The target is a PAS domain S-box protein from Nostocales, or possibly one domain of it.

Target sequence: MTHYIDEILNTAPCGFLSFTDDGTIVMVNATLLELLGQELDELWGKKIELILPIASRIFYQTHFFPLLKMHGKAEEIYFSLKSKQGNHIPVLVNGMRREKAGSFINECIFIPIHQRIQYEDEILKAKKVAEAATIAQKQADKALYCAKEQGRNQSVIFSY

Starting minibinder sequence: EIRELIRLIRRLERALEEKKSKEEIVKIIEKIMKVSKKLNPDDPELYEENEKVFKDIIKELLK

Predicted complex (target, then binder):
């Protein structure tokens, strides 16, 4: 059987990794290597834990791998990966468990999502600011209405 | 339960980033272990692997 790395897969805009059930990496595409700042020989044959921060290792063990083992797939899972330099890289992961020649291979796609998370935080902050401004506008309108009912004039405007 | 697991994982991430005490971090990991056991009660191989991984991580953190 000829081993062939698809050129499209190797340079796809997402990271790709396959590993055995004991966590041994058996394929990595160039996109994932570049994202992690790693060389192929630094990851091939090594354990997947090498690219996982501590919290991600626990999440892998408690949720991600059980989904693969029991359901054959894990979809839209949020991880952080760890680069060679120790930087945490947030990713969205889709994984599929496949049987090949009487053994199992787990195949994963990684999509960096840092900018998307940042945008969602900015949108939430903008909503909070807009809500506070709306409340302040309603309170100002209420005070103006009350002053008008009580016959207060606009003498304050000349103090500026 | 899966929502609780995700909440605890995020809490662990923050605790590690903020360099909380090793005792606080271990307590979060122990809560994660309890929730994880509820999610996969009938797979003894997975349970044994989870316990081994948690022990190794706690040992690494206490070093």
């Amino acid at each position: 059987m000829t081993h062939y790395i698809d050129e499209i897969l190797n340079t796809a805009p997402c990271g790709f990794l396959s590993f055995t059930d004991d966590g041994t990496i058996v394929m990595v595409n160039a996109t994932l290597l570049e994202l992690l700042g790693q060389e192929l020989d630094e990851l091939w044959g090594k354990k997947i834990e090498l690219i996982l921060p501590i919290a991600s290792r626990i999440f892998y063990q408690t949720h991600f791998f059980p989904l693969l083992k029991m359901h054959g797939k894990a979809e839209e899972i949020y991880f952080s990966l760890k680069s060679k330099q120790g930087n945490h890289i947030p990713v969205l992961v889709n994984g599929m468990r496949r049987e090949k020649a009487g053994s199992f291979i787990n195949e994963c796609i990684f999509i960096p999502i840092h900018q998307r998370i940042q945008y969602e935080d900015e949108i939430l902050k903008a909503k909070k600011v807009a809500e506070a401004a709306t409340i302040a506008q309603k309170q100002a309108d209420k005070a103006l209405y009350c002053a008008k009912e009580q016959g207060r004039n606009q003498s304050v405007i000349f103090s500026y | 339960e899966i929502r609780e697991l995700i909440r605890l994982i995020r809490r662990l991430e923050r605790a590690l980033e903020e360099k909380k005490s090793k005792e606080e971090i271990v307590k979060i990991i122990e809560k994660i272990m309890k929730v994880s056991k509820k999610l996969n009660p009938d797979d003894p191989e997975l349970y044994e692997e989870n316990e081994k991984v948690f022990k190794d991580i706690i040992k690494e953190l206490l070093k």

All the structures and binding effects here come from computation, and none has been measured.

The first candidate, p.Ile29Phe, is predicted to lose affinity for the target. In the parent, the best design so far, Ile29 sits on the binder's second helix and packs against the target's Ile58. With phenylalanine there, no reliable binding pose emerges. The ring may be too bulky for the space, though without a pose that remains a guess.

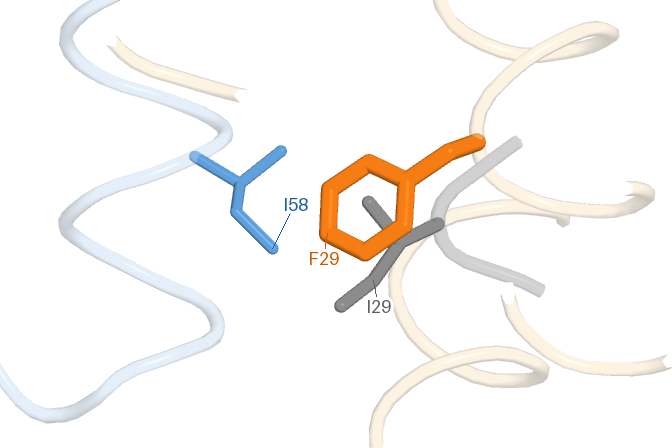
The p.Ile29Phe substitution beside target Ile58, with the old side chain in gray, the new one in orange and the target in blue. Only one of the repeated predictions is pictured each time, with dashes for its possible hydrogen bonds; only those that persist from model to model count as bonds in the text.

Checked in silico, p.Leu16Glu looks like a major upgrade. Leu16, on the binder's first helix, simply rests against target Ile54. Glutamate keeps that contact, reaches the target's Pro53 and His88, and hydrogen bonds to the backbone of its Ile54 and Ala55. Those two residues begin a helix, where exposed backbone NH groups make good partners for a carboxylate, and that probably explains the gain. Nearby, binder Glu13 picks up a hydrogen bond to target Ser80, and binder Glu17 settles against His88. This candidate becomes the parent.

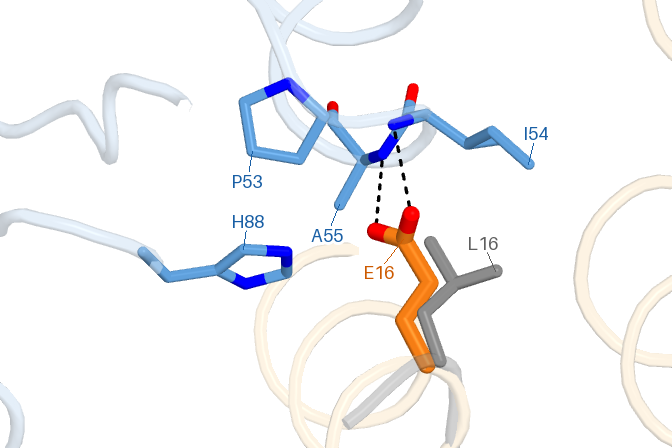
The p.Leu16Glu substitution with target Pro53, Ile54, Ala55 and His88, the old binder laid onto the new pose.

For p.Ile6Leu, predicted affinity is lower than the parent's. Both side chains pack against target Phe59 from the first helix, so the contacts don't explain the drop. The two are isomers, and perhaps isoleucine's branch point fits the ring better. Ile6 stays.

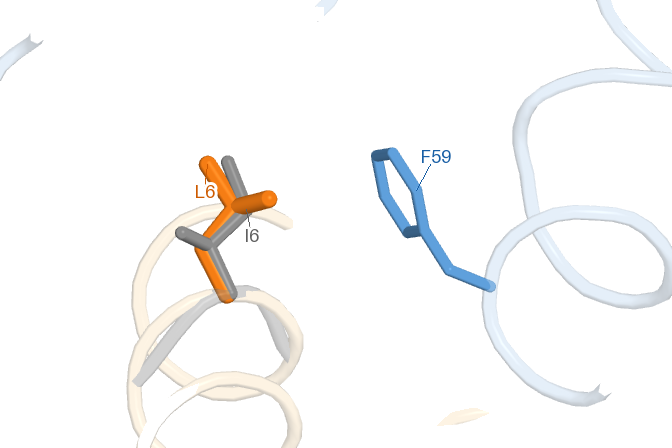
The p.Ile6Leu substitution next to target Phe59.

The candidate combining p.Arg10His, p.Phe54Tyr and p.Ile57Leu loses a great deal of predicted affinity. The parent's Arg10 has no steady partner, but the other two positions put its third helix against the target: binder Phe54 touches target Ile58 and Thr62, and binder Ile57 touches target Ile54, Arg57 and Ile58. The candidate has no dependable pose. An added hydroxyl or a reshaped side chain could disturb this largely nonpolar patch, but no single substitution can be blamed.

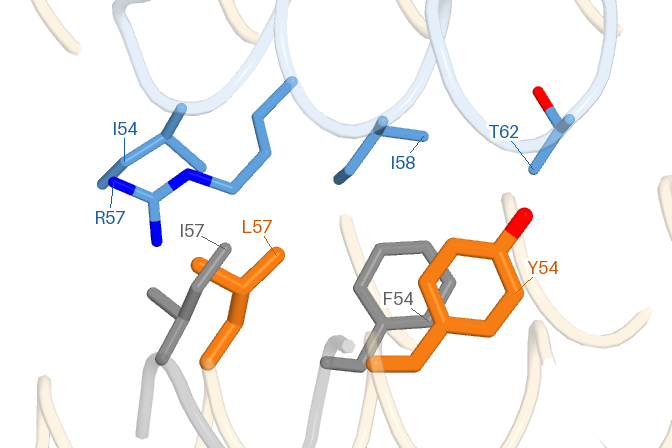
The p.Ile57Leu and p.Phe54Tyr substitutions with target Ile54, Arg57, Ile58 and Thr62.

My read on p.Arg3Tyr, p.Glu17Tyr, p.Asn50Ile and p.Val53Leu together is a large predicted loss. Neither tyrosine finds a steady partner, so the binder gives up Arg3's salt bridge to target Glu131 and Glu17's contact with target His88. On the third helix, Ile50 trades asparagine's hydrogen bond to target Gln61 for packing against Thr62, while Leu53 keeps Gln61 and also reaches Ile58. The new nonpolar contacts apparently fail to make up for what is lost.

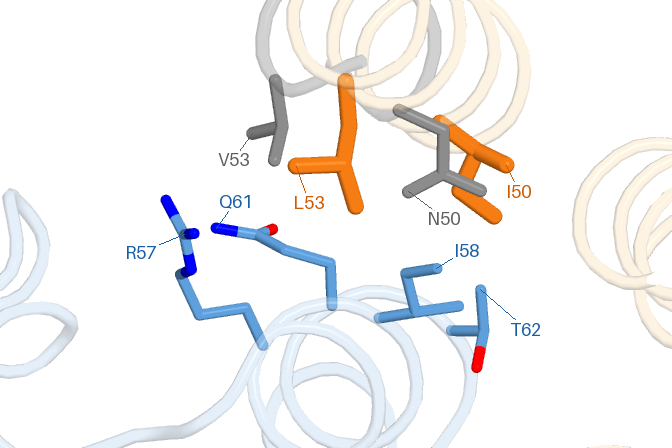
The p.Val53Leu and p.Asn50Ile substitutions with target Arg57, Ile58, Gln61 and Thr62.

A candidate with p.Arg3Asp, p.Glu17Leu, p.Asn50Lys and p.Ile57Glu is expected to bind far more weakly. Binder Glu57 keeps isoleucine's neighbors and adds a salt bridge to target Arg57, and Leu17 still touches target His88. However, Asp3 drops the bridge to target Glu131, Lys50 lies against target Gln61 and Thr62 without a hydrogen bond, and binder Glu16 slips off target Pro53. Placing a charge beside the target's isoleucines may cost more than the new bridge returns, although the other substitutions could equally be responsible.

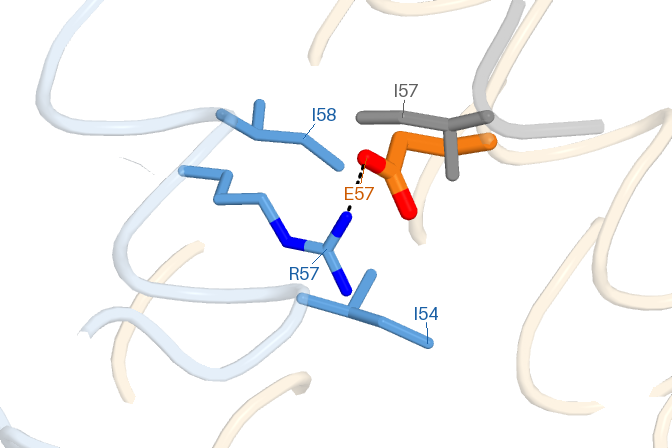
The p.Ile57Glu substitution with target Ile54, Arg57 and Ile58.

In silico, the combination of p.Ile2Val, p.Leu12Ile and p.Glu13Pro looks like a downgrade. All three lie on the first helix. Val2 still meets target His63, but Ile12 keeps only Ala55 of leucine's partners, letting go of target Ile54. Pro13 packs against Ala55 in place of glutamate's hydrogen bond to target Ser80. Binder Glu16 also loses its bond to the Ile54 backbone. Proline tends to distort the middle of a helix, which could account for that knock-on effect.

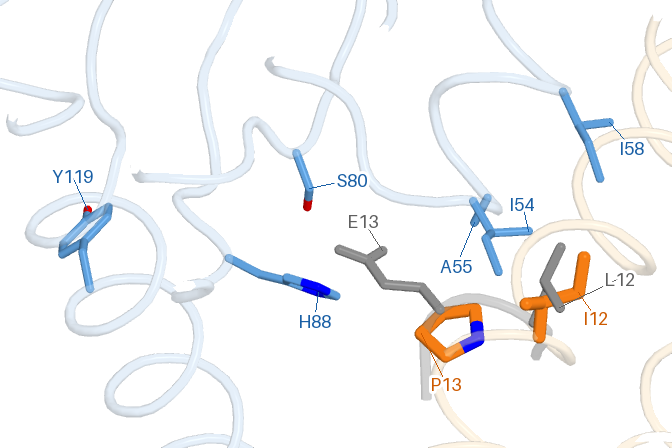
The p.Leu12Ile and p.Glu13Pro substitutions with nearby target residues, including Ile54, Ala55 and Ser80.

With p.Ile9Tyr, modelled affinity falls far below the parent's. Ile9 sits midway along the first helix, against target Ile58 and Phe59. Tyrosine keeps both and extends to Ala55 and Tyr119, but the whole pose shifts. Despite new contacts elsewhere, binder Ile2 leaves target His63, and binder Leu5 and Ile6 leave Phe59. The larger ring seems to pry away the start of the helix, a reminder that one residue can touch more while the binder as a whole fits less well.

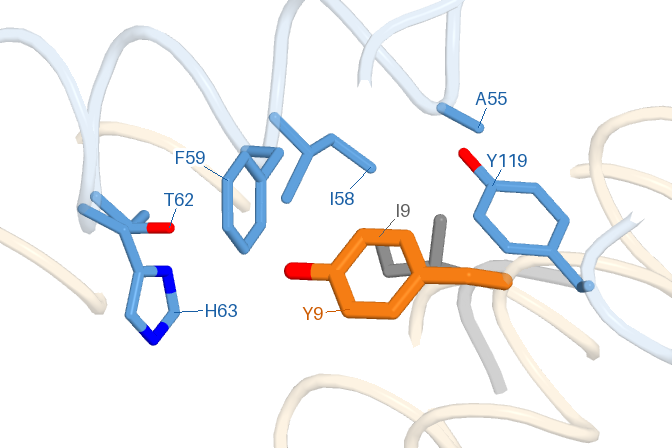
The p.Ile9Tyr substitution among target residues including Ala55, Ile58, Phe59 and Tyr119.

The p.Asn50Leu variant of the binder suffers a steep loss of predicted affinity. Leucine packs against target Gln61 and Thr62 but cannot reproduce asparagine's hydrogen bond to Gln61. Binder Leu5, Ser36 and Leu46 also lose their hold on target Phe59, Thr62 and Pro66, respectively. Isoleucine and lysine gave up the same bond in earlier candidates, and this lone substitution strengthens the inference that a short polar side chain helps seat the third helix.

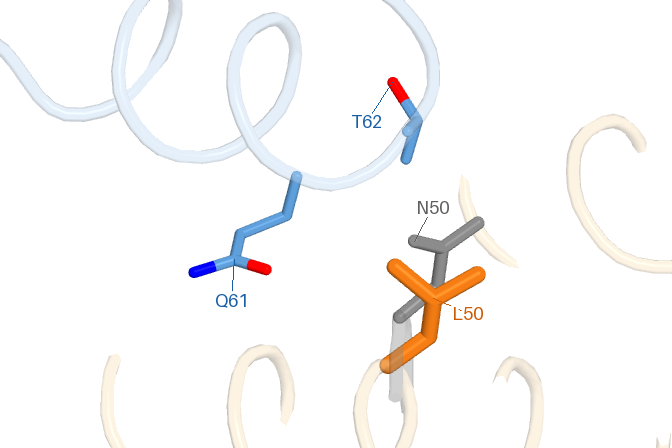
The p.Asn50Leu substitution with target Gln61 and Thr62.

As I read the prediction, p.Leu12Ala probably costs a lot of affinity. Leu12 covers target Ile54 and Ala55, whereas alanine only grazes Ala55. The pose moves, and the binder's Ile6, Glu16 and Ser36 come away from target Phe59, Pro53 and Thr62. Leucine's bulk likely fills a space that keeps the rest of the interface in register.

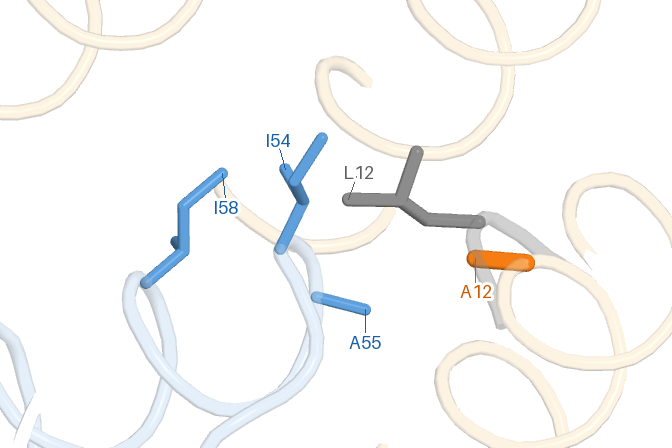
The p.Leu12Ala substitution with target Ile54, Ala55 and Ile58.

The candidate carrying p.Arg3Glu, p.Glu17Gln and p.Phe54Met is predicted to gain affinity. Glu3 has no steady partner, so the salt bridge to target Glu131 appears dispensable. Gln17 keeps the contact with target His88 while shedding a charge. Binder Met54 holds target Ile58 but not Thr62, and binder Asn50 now packs against target Gln61. Flexible methionine may let the third helix settle more comfortably, but the contacts give no clear explanation and the credit can't be divided. All three substitutions pass into the new parent.

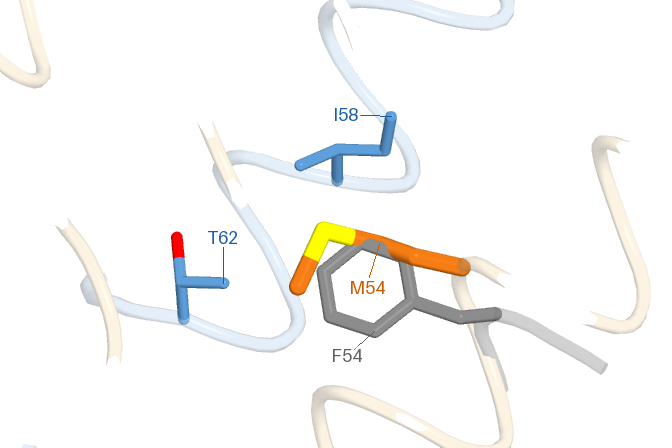
The p.Phe54Met substitution with target Ile58 and Thr62.

Checked computationally, the set of p.Ile2Tyr, p.Leu5Lys, p.Arg10Gln and p.Leu12Ala looks like a severe downgrade. In the parent, Ile2 meets target His63, Leu5 meets Phe59, Leu12 meets Ile54 and Ala55, and Arg10 brushes Tyr78. No trustworthy pose remains after the changes. Alanine at position 12 was already costly alone, and a charged lysine seems a poor replacement for leucine against an aromatic ring.

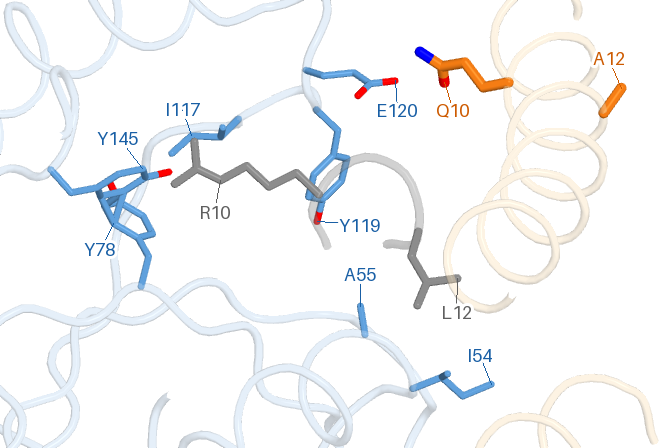
The p.Leu12Ala and p.Arg10Gln substitutions near target Ile54, Ala55 and Tyr78, with the variant laid onto the earlier design's pose.

Against the parent, p.Arg7Gln with p.Leu8Glu and p.Glu13Ile has much lower computed affinity. Binder positions 7 and 8 make no steady target contact before or after. Ile13 exchanges the hydrogen bond to target Ser80 for packing on Ala55, much as proline did. The pose shifts, taking binder Leu5 and Ile6 off target Phe59 and binder Gln17 off His88. The missing bond is a plausible cause, although the other two substitutions could affect the helix itself.

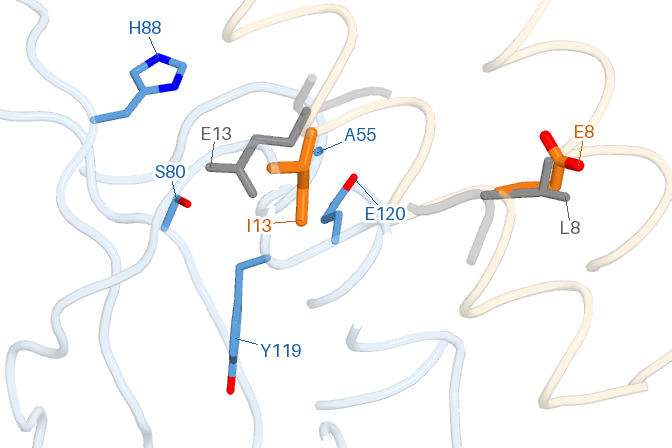
The p.Glu13Ile and p.Leu8Glu substitutions with nearby target residues, including Ala55, Ser80 and His88.

The binder variant with p.Arg11Tyr, p.Ile29Asp and p.Ile57Val loses much of its predicted affinity. Arg11 has no regular partner, but the parent's Ile29 and Ile57 both press on target Ile58, and the candidate yields no convincing pose. Aspartate brings a charge to that nonpolar spot while valine removes some of its cover. Either could plausibly weaken the interface or the binder's own core.

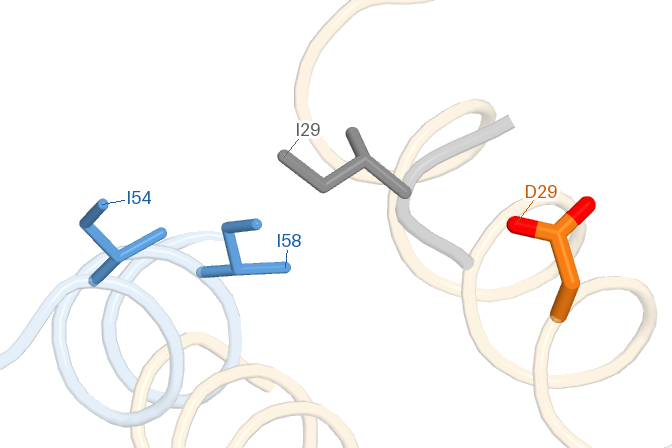
The p.Ile29Asp substitution near target Ile54 and Ile58, with the variant laid onto the earlier design's pose.

My reading of p.Gln17Asn is that it probably makes no real difference to predicted affinity. Glutamine packs against target His88, and the shorter asparagine hydrogen bonds to it instead. At this exposed-looking edge of the interface, the two interactions seem to be worth about the same. The parent keeps Gln17.

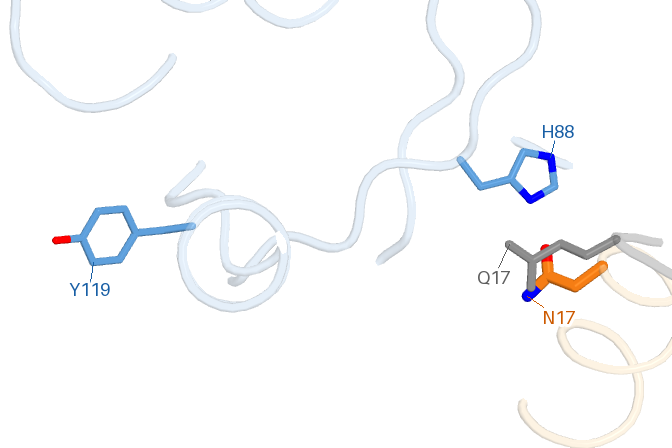
The p.Gln17Asn substitution with target His88 and Tyr119.

Together, p.Leu39Thr, p.Asp43Val and p.Ile57His are expected to cut affinity sharply. The parent's Leu39, on the second helix, only skims target Thr62, and Asp43 sits in a loop with no steady partner. Binder Ile57 is more involved, contacting target Ile54, Arg57 and Ile58. The candidate has no reliable pose. A polar histidine ring may suit that patch badly, though position 57 has only ever changed alongside others.

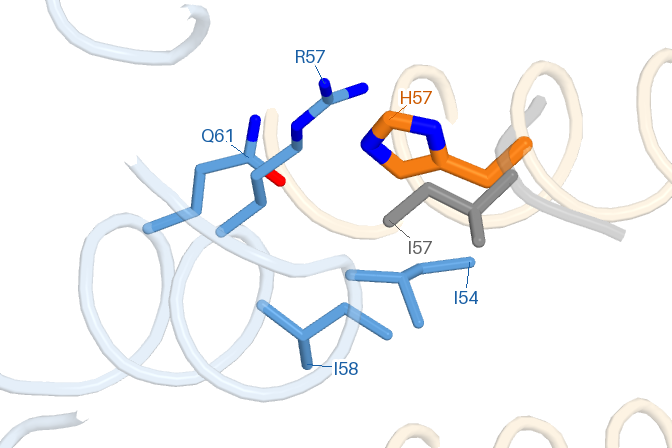
The p.Ile57His substitution with target Ile54, Arg57, Ile58 and Gln61.

Tested alone in silico, p.Ile2Val looks like a wash. Valine packs against target His63 just as isoleucine does, so the extra carbon seems to add little at this end of the first helix. That also suggests the earlier loss involving this substitution came from binder positions 12 or 13, albeit in a different parent. Ile2 is retained.

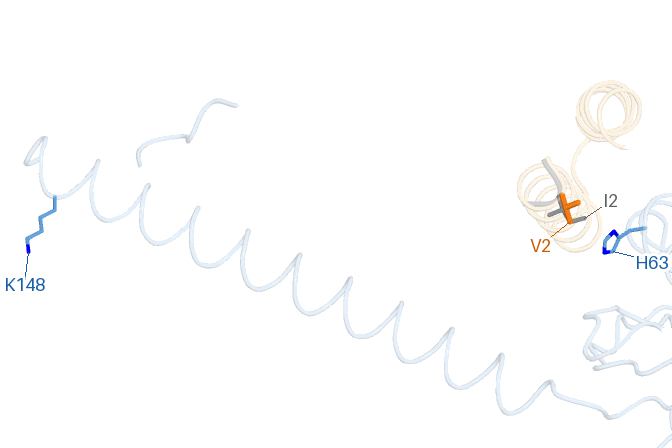
The p.Ile2Val substitution with target His63 and Lys148.

For p.Arg10Leu, predicted affinity is far lower than the parent's. Arg10 makes only glancing contact with target Tyr78, and leucine has no steady partner, yet the pose shifts and binder Leu5 and Ile6 lose target Phe59. Arginine's direct contacts don't explain so large an effect. Its charge may help orient the binder, which would also fit the poor showing of the candidates containing histidine or glutamine here.

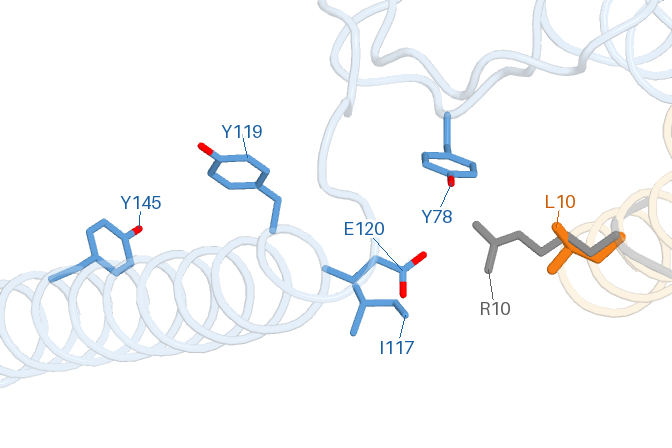
The p.Arg10Leu substitution with target Tyr78, Ile117, Tyr119, Glu120 and Tyr145.

The variant combining p.Glu3Pro, p.Asn40Tyr, p.Glu49Arg and p.Val53Phe gains predicted affinity. Binder Asn40, in a loop, has no steady partner, whereas Tyr40 hydrogen bonds to target His63 and packs against Pro66 and Met70. On the third helix, Val53 touches only target Gln61, while Phe53 spreads across Arg57, Ile58 and Gln61. Pro3 stays clear of the target, and Arg49 merely brushes Gln61, like the glutamate before it. Binder Leu5 also gains target His63 and Met54 gains Thr62, although binder Ile57 loses target Ile54. The two aromatic rings are the likeliest contributors, but neither is tested alone. All four substitutions are kept.

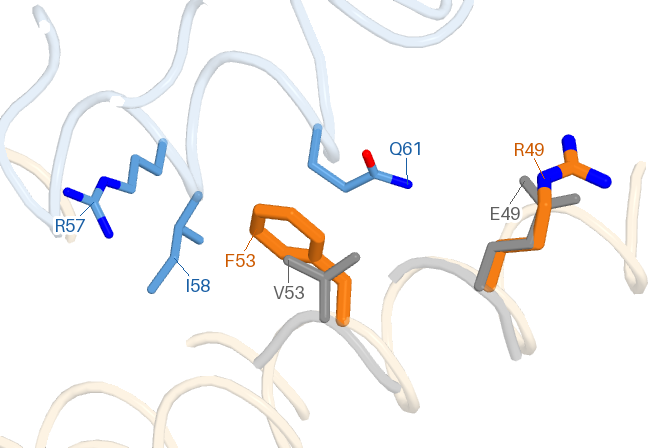
The p.Val53Phe and p.Glu49Arg substitutions with target Arg57, Ile58 and Gln61.

That candidate is the best design overall, with a confidently modelled interface and far better predicted binding than the start. It differs from the starting binder by p.Arg3Pro, p.Leu16Glu, p.Glu17Gln, p.Asn40Tyr, p.Glu49Arg, p.Val53Phe and p.Phe54Met.

Final sequence: EIPELIRLIRRLERAEQEKKSKEEIVKIIEKIMKVSKKLYPDDPELYERNEKFMKDIIKELLK

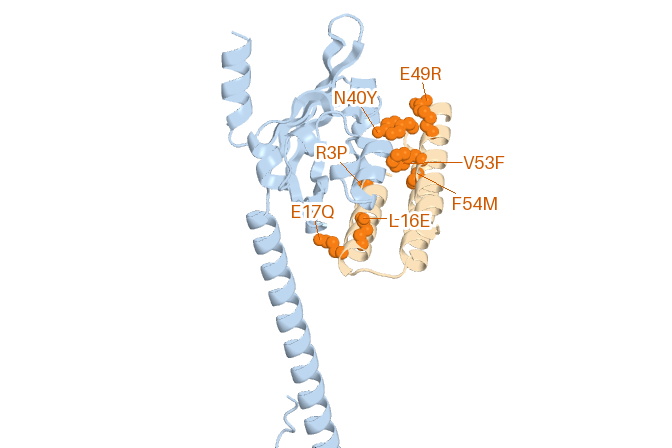
The whole final complex, with the target in pale blue, the binder in pale orange and side chains that differ from the start as orange spheres.

For this target, the predictions favor a closely fitted nonpolar surface over its Ile54, Ala55, Ile58 and Phe59. The binder supplies that mainly through Leu5, Ile6, Ile9, Leu12, Ile29, Met54, Ile57 and Leu61. Size and shape matter here: aromatic rings at positions 9 or 29, alanine at 12 and even leucine at 6 each reduce predicted affinity.

Around that surface, the predictions favor well-placed polar groups. The clearest is binder Glu16 against the backbone of target Ile54 and Ala55, supported by Asn50 bonding to target Gln61 and, less certainly, Glu13 bonding to target Ser80 and His88. Aromatic residues appear welcome at binder positions 40 and 53, where they extend the interface. Binder position 2 accepts isoleucine or valine, and position 17 glutamine or asparagine. The modelled results argue against trading the hydrogen bonds at 13 and 50 for nonpolar packing, bringing charge into the nonpolar center, or replacing binder Arg10 just because it seems to touch so little.